User: The target is a DUF4177 domain-containing protein from Clostridiaceae.

Target sequence: MYEYKVLKWRFDLNSAEDLEQELNGYASTGWRVFNIIPNLKGSGSFIYGAVNENEATIILERVKKN

Starting nanobody, numbered sequentially along the chain: QWQLVESGGGLVQAGGSLRLSCTASGFTFDRSTIGWYRQTAGNEREWVALILMSGDIEYADSVKGRFTISRDNAKNTVYLQMNSLKPEDTAVYYCTALGFSRGRRLPRYWGQGTPVTVSS

Here is the predicted structure of the unmutated complex.
């Protein structure tokens, strides 16, 4: 039986290394990525000084101890 | 070279409290997953409490409600406040960090350990 943790991740505020660090941190306590759901609020690139916010919902799963 | 130095271990009566400290040298905690593991004789190290880079905190079920992890980035230090201690909390407590430096993944670092003994 599984338990779940849901978190939001801002790609415009965090590097790939930041995401790797976070996921490895959760993995060290038994979490694994179950799904990543994009939640796009605009275009995916920074153009002409505008900042596009790209975020995702990350669903983690862990085996629940009885 | 990156180093983690623990302090605060010792002998305490059951029901008592201890505060462990871990100070990093050679790097800062602001981009690290940090926390505490413990090891009893004949067993593998088990995680106790972690602070993720984002600030999210994970506790092992056996310590929830009794232990509190916190960090002070200005002092480059992480703390473990241990309250309502039980004899089964007797272990060597290790500080650990996993992080990045200059775009390179670094191995997990461990401190030397600080012994905690809880007498009945």

Advisor: All structures and outcomes here are computed predictions, not measurements, and real binding may differ.

User: Round 1 is L50H/L52M. Binder L50 rests on target T29, and binder L52 on target E22, G25 and Y26. How would you characterise the effect?

Advisor: Unfavourable: predicted binding suffers, so the starting design remains the reference. No reliable binding arrangement emerges. A polar histidine may suit the T29 contact poorly, but the edits cannot be separated.

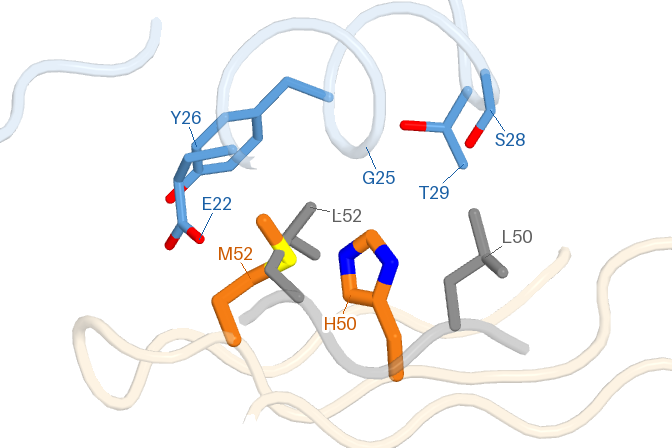
L50H/L52M beside target E22, G25, Y26 and T29, with old side chains gray, new ones orange and target residues blue. These views use one predicted model apiece and draw its polar contacts as dashes; a bond that most other predictions lack is treated as absent in the text.

User: Round 2 is T33I/L52F/S54T/E58D. Binder T33 and S54 hydrogen-bond to target Q21 and E22 respectively, binder L52 covers target G25, and binder E58 pairs with target K5 and R62. Could this tighten the hold?

Advisor: Yes, a tighter hold is predicted, and this becomes the reference. Binder I33 packs against target Q21, and binder F52 covers target E22, G25 and Y26. Binder T54 adds contact with target W9, while binder D58 bonds to target T29, W31 and R62. Glycine plausibly leaves room on the target helix for a flat ring, though no single edit can take the credit.

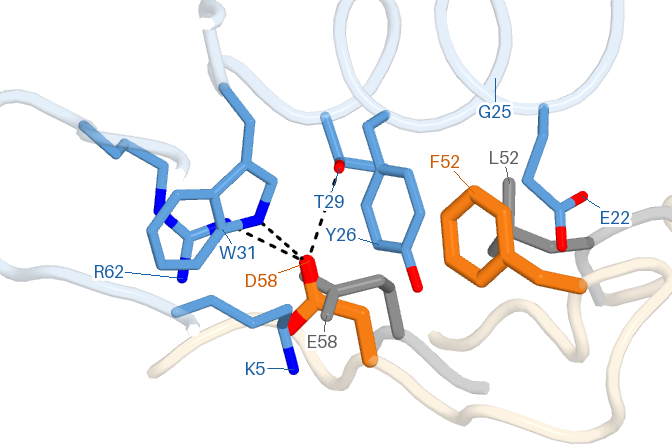
E58D and L52F with target E22, G25, Y26, T29, W31 and R62.

User: Round 3 is F52Y/L98I/G99D. Binder F52 lies over target G25, while L98 and G99 in CDR3 graze target Q21. Improvement or regression?

Advisor: A large predicted regression, with no convincing placement on the target. The tyrosine hydroxyl may fit badly, or the new aspartate may be repelled by the acidic target helix.

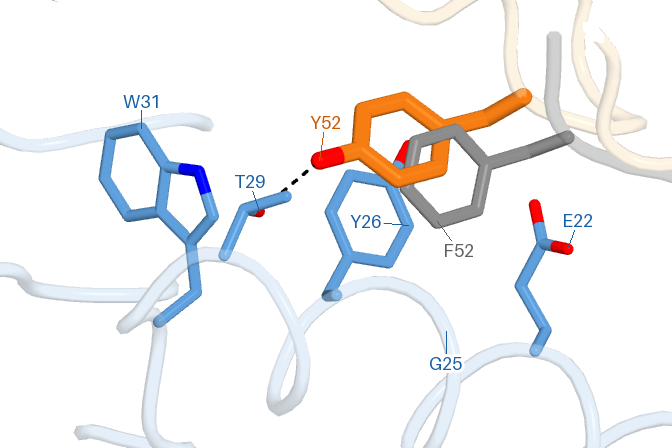
F52Y near target E22, G25 and Y26.

User: Say round 4 introduces S32Y/D58T/L98D. Binder D58 bonds to target T29, W31 and R62, and binder S32 and L98 skim target Q21. Gain, loss or no real change?

Advisor: A predicted loss. Binder T58 only brushes its neighbours, and the other new residues make no lasting contact. Binder D61 picks up target R62, but that apparently cannot replace the bonds of the lost aspartate.

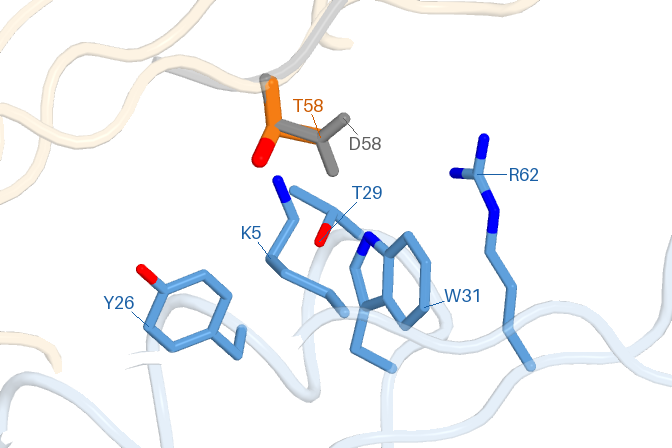
D58T with target T29, W31 and R62.

User: Round 5 is R31K/D58S/F100H/R108G. Binder R31 and D58 form salt bridges with target D18 and R62 respectively. Binder F100 leans on target Q21, and binder R108 grazes target S28. Keep it or drop it?

Advisor: Drop it, as modelled binding suffers. Binder K31 retains the salt bridge and bonds to target L13 and N14, and binder H100 bonds to target D18. However, binder S58 lacks the aspartate's bonds and binder L50 leaves target T29, which may outweigh those additions.

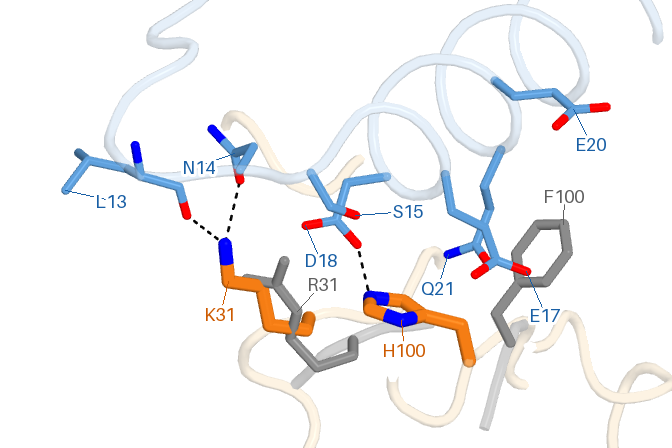
R31K and F100H with target L13, N14, E17, D18 and Q21.

User: Round 6 is F52Y/D58F, changing the ring over target G25 and the aspartate paired with target R62. What is the effect on binding?

Advisor: Strongly unfavourable in the prediction, which finds no dependable complex. Phenylalanine cannot form the aspartate's salt bridge or hydrogen bonds. F52Y has now featured in two steep declines, though never alone.

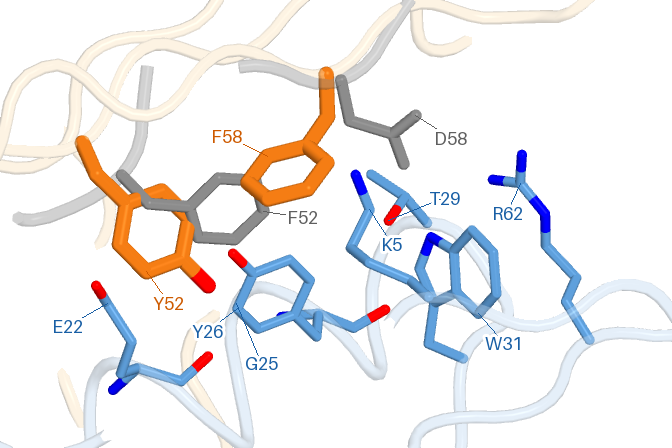
F52Y/D58F laid onto the reference pose, near target G25, Y26, W31 and R62.

User: Round 7 is L50Y/F52S/D58Y/F100T. In that order, the old residues touch target T29, G25, R62 and Q21. Could the grip become tighter?

Advisor: No, a far looser grip is expected, and the binder's position is uncertain. Removing two phenylalanines while crowding two tyrosines around target T29 probably spoils the fit.

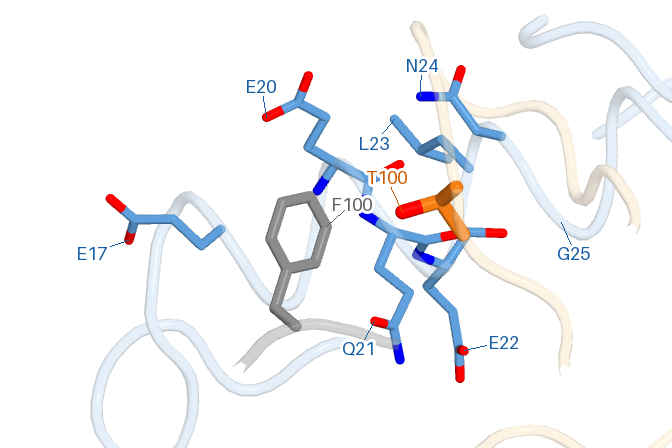
F100T laid onto the reference pose, beside target E17, E20 and Q21.

User: Round 8 is I34L/G99S. Binder I34 has no stable target contact, and binder G99 just reaches target Q21. Is this an improvement or a regression?

Advisor: A predicted improvement, and both edits join the reference. Binder S99 makes a backbone hydrogen bond with target Q21, although binder T54 loses its bonds to target E22 and its packing against target W9. Serine is less flexible than glycine and may steady CDR3, while I34L could contribute indirectly.

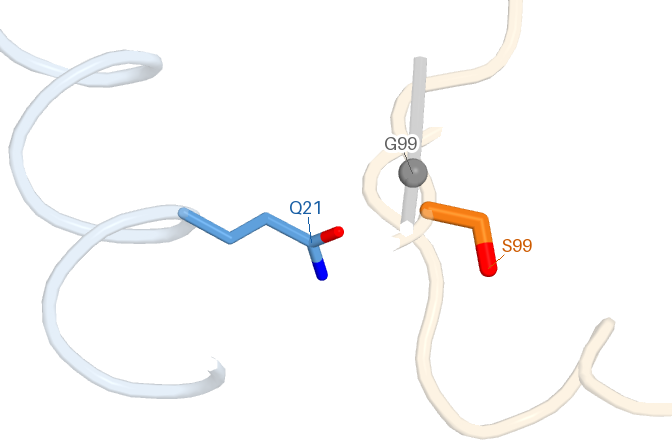
G99S beside target Q21.

User: Suppose round 9 brings R31L/S99N/F100L/G103R. Binder R31 bonds to target N14, D18 and Q21, binder S99 and F100 make backbone bonds with target Q21, and binder G103 skims target E17. Gain, loss or little change?

Advisor: A large predicted loss, without a trustworthy bound structure. Leucine cannot reproduce arginine's charge pairing with target D18, which is one plausible cause among the four edits.

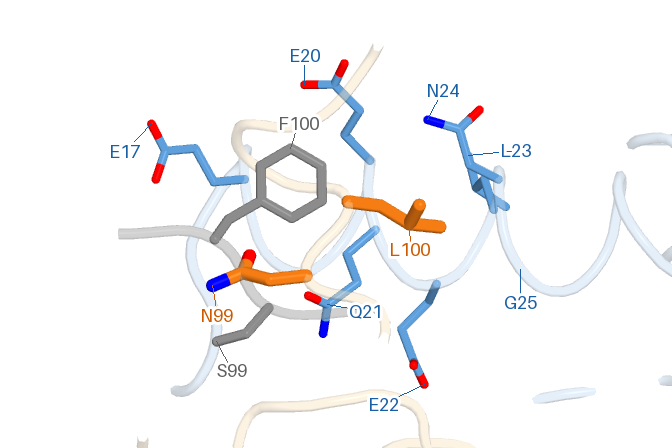
F100L and S99N laid onto the reference pose, with target E17, E20 and Q21.

User: Round 10 is I33F/F52M/D56M. Binder I33 sits against target Q21 and E22, binder F52 covers target G25, and binder D56 bonds to target K5 and Y26. Would you keep it?

Advisor: Drop it: predicted binding falls sharply, and no clear docking remains. The larger residue at binder position 33 may crowd the helix, just as a neighbouring ring and a salt bridge are removed.

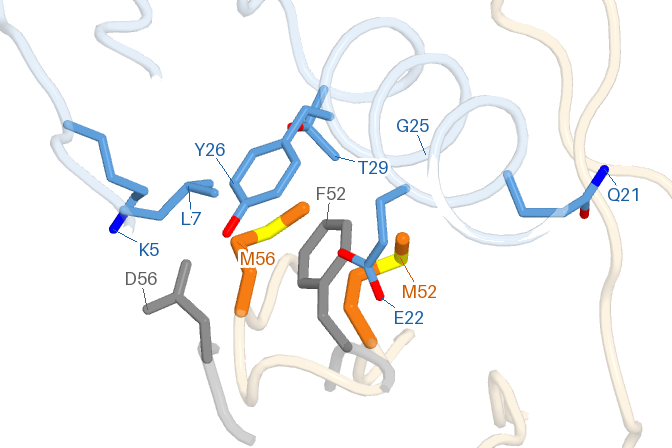
F52M and D56M near target K5, E22, G25 and Y26.

User: Round 11 is D58Y/L98Q/S101N. Binder D58 engages target T29, W31 and R62, binder L98 rests on target Q21, and binder S101 has no steady partner. How does binding respond?

Advisor: Very unfavourably, according to the prediction, which leaves the complex unresolved. A bulky, uncharged tyrosine probably suits the aspartate's site poorly, though the CDR3 edits may contribute.

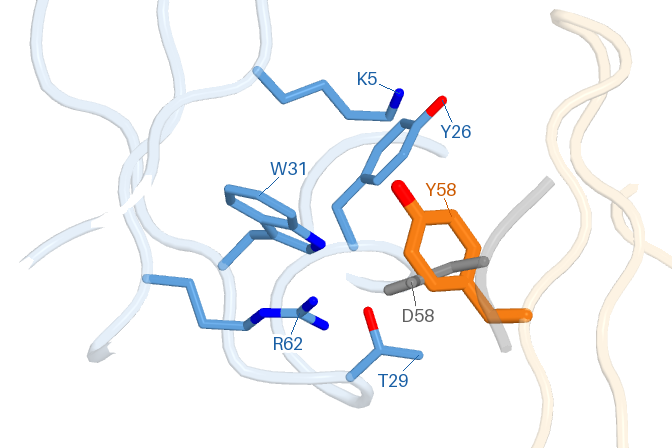
D58Y with target T29, W31 and R62.

User: Round 12 is S32R/F52P/M53F. Binder S32 brushes target Q21, binder F52 covers target G25, and binder M53 contacts target W9, D18 and E22. Could this hold more tightly?

Advisor: No, the modelled hold is much looser, with no settled orientation. Proline removes the aromatic surface and restricts the backbone, so it may distort CDR2.

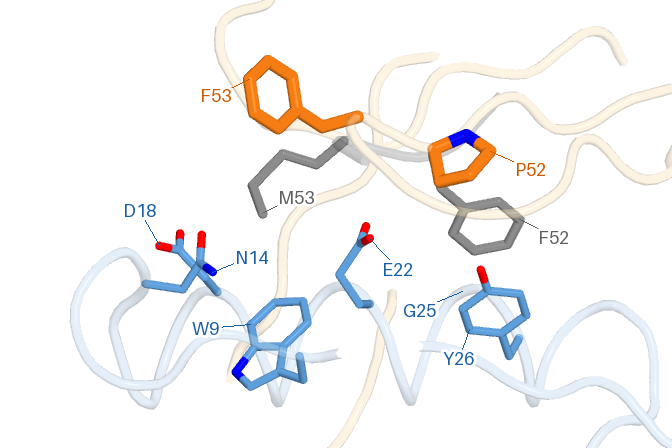
M53F and F52P laid onto the reference pose, near target W9, D18, E22 and G25.

User: Round 13 is D56M/L98N/S101H/R102Y. Binder D56 bonds to target K5 and Y26, and binder L98 touches target Q21. Binder S101 lacks a partner, and binder R102 grazes target E17. Improvement or regression?

Advisor: A predicted regression. Binder M56 packs against target K5, Y26, W31 and L60, while the new CDR3 residues make little contact. Binder T54 regains its bonds to target E22, but binder F100 loses its backbone bond to target Q21. Extra nonpolar packing may not repay the lost salt bridge and weaker CDR3 contact.

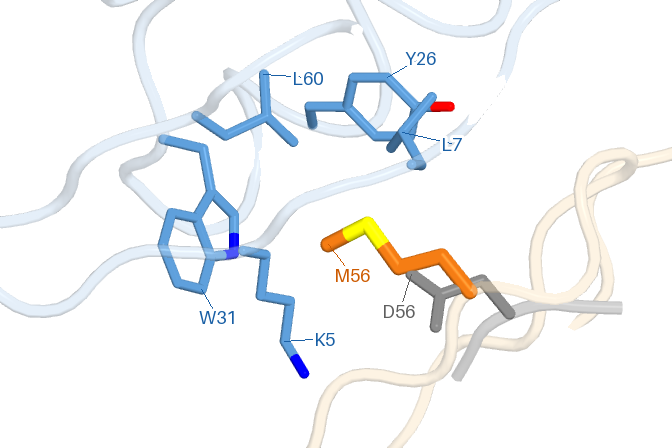
D56M among target K5, Y26, W31 and L60.

User: Say round 14 makes I33G/F52N/D58W, replacing residues that touch target Q21, G25 and R62 respectively. Gain, loss or no real change?

Advisor: A heavy computed loss, with no credible binding geometry. Glycine and asparagine likely strip packing from the helix, while tryptophan puts bulk where a small acid fitted.

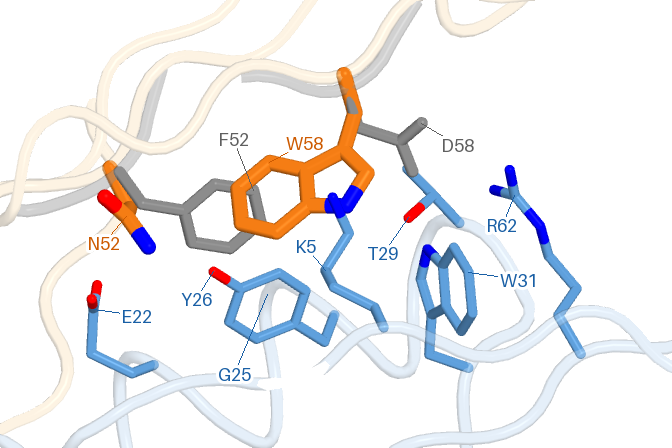
D58W and F52N laid onto the reference pose, with target G25, Y26, W31 and R62.

User: Round 15 is I33T/F52M/D58S/F100T. Binder I33, F52 and F100 line the target helix from E17 to Y26, and binder D58 pairs with target R62. Keep or drop?

Advisor: Drop it, since expected binding is far weaker. The binder still docks: its T33 bonds to target Q21, its M52 covers target G25, its S58 touches target T29 and its T100 bonds to target D18. New hydrogen bonds seem a poor trade for two rings and a salt bridge.

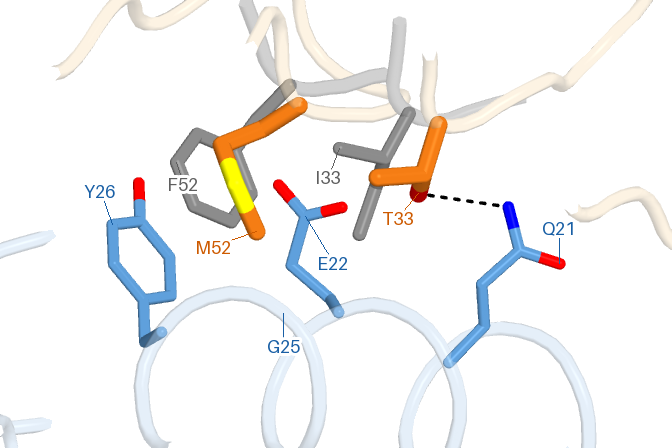
F52M and I33T with target Q21, E22, G25 and Y26.

User: Round 16 is T28N/S101N/R105N. Binder T28 and S101 have no lasting target contact, and binder R105 only skims target E20. How would you describe the effect?

Advisor: Favourable: predicted binding improves, and this becomes the reference. None of the asparagines touches the target steadily. Binder L98 shifts from target Q21 to N24, binder L106 settles on target Q21, and binder M53 leaves target W9. CDR3 may sit better, but the contacts give no direct explanation.

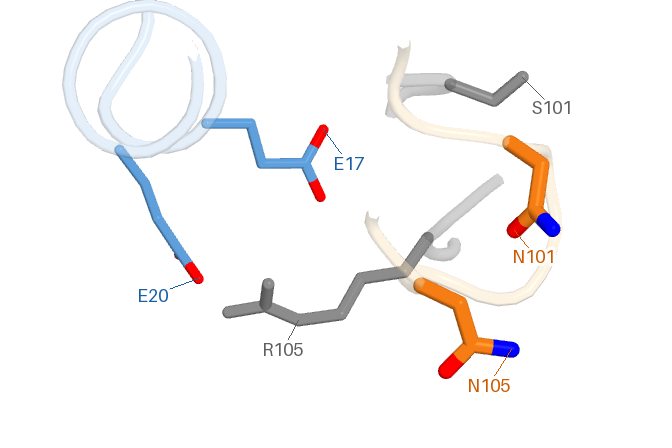
R105N and S101N with target E17 and E20.

User: Round 17 is T54S/F100Y. Binder T54 lightly touches target W9 and E22, and binder F100 lies against target E17, E20 and Q21. Could this strengthen the hold?

Advisor: No, a looser hold is predicted. Binder Y100 keeps the backbone bond to target Q21 but stops packing against it, and binder S54 only grazes target E22. Either small loss of contact might be responsible.

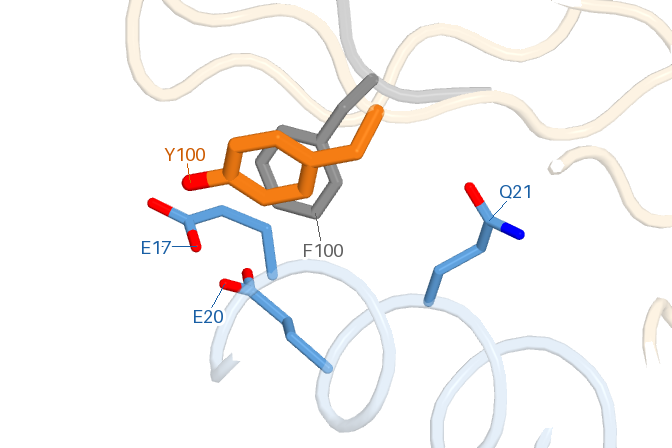
F100Y beside target E17, E20 and Q21.

User: Round 18 is L98K/F100L/L106F/R108Y. Binder L98, F100 and L106 together cover target E17, E20, Q21 and N24, and binder R108 hydrogen-bonds to target S28. Improvement or regression?

Advisor: A predicted regression. Binder L100 still meets target E17 and Q21 but loses E20. Binder K98 and Y108 make only faint contact, and binder F106 makes none that lasts. Thinner CDR3 packing is the likely reason.

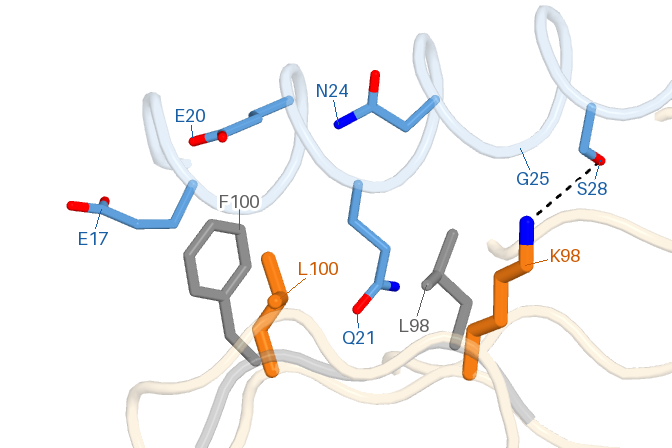
F100L and L98K with target E17, E20, Q21 and N24.

User: Which design is best overall?

Advisor: The round 16 design, which carries T28N/T33I/I34L/L52F/S54T/E58D/G99S/S101N/R105N. It is predicted to bind far better than the start, with moderate confidence in the interface.

Final sequence: QWQLVESGGGLVQAGGSLRLSCTASGFNFDRSILGWYRQTAGNEREWVALIFMTGDIDYADSVKGRFTISRDNAKNTVYLQMNSLKPEDTAVYYCTALSFNRGRNLPRYWGQGTPVTVSS

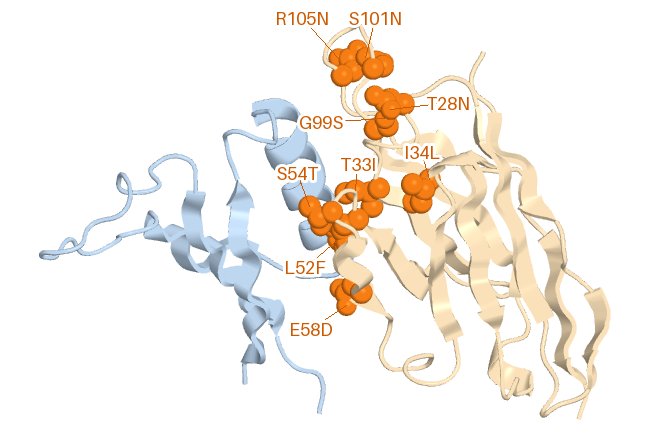
The final complex, with the target pale blue, the binder pale orange and side chains that differ from the start as orange spheres.

User: What does this target want from a binder?

Advisor: The predictions favour nonpolar packing along the target helix, with complementary charges at either end. Binder I33 covers target Q21 and E22, binder F52 lies over target G25 and Y26, binder M53 meets target D18 and E22, and binder W47 and L50 rest on target T29. In CDR3, L98, F100 and L106 cover target E17, E20, Q21 and N24.

At one end, positive binder R31 pairs with target D18. At the other, acidic binder D56 and D58 pair with target K5 and R62. Changes with little side-chain contact can also help, possibly by settling the loops.

The predictions disfavour variants that replace binder F52 or F100, even with tyrosine, remove the acids at 56 or 58, or put polar or charged residues at 98. Those with an aromatic residue at 58 fare especially badly. Because the edits always come in groups, each of these preferences is an inference.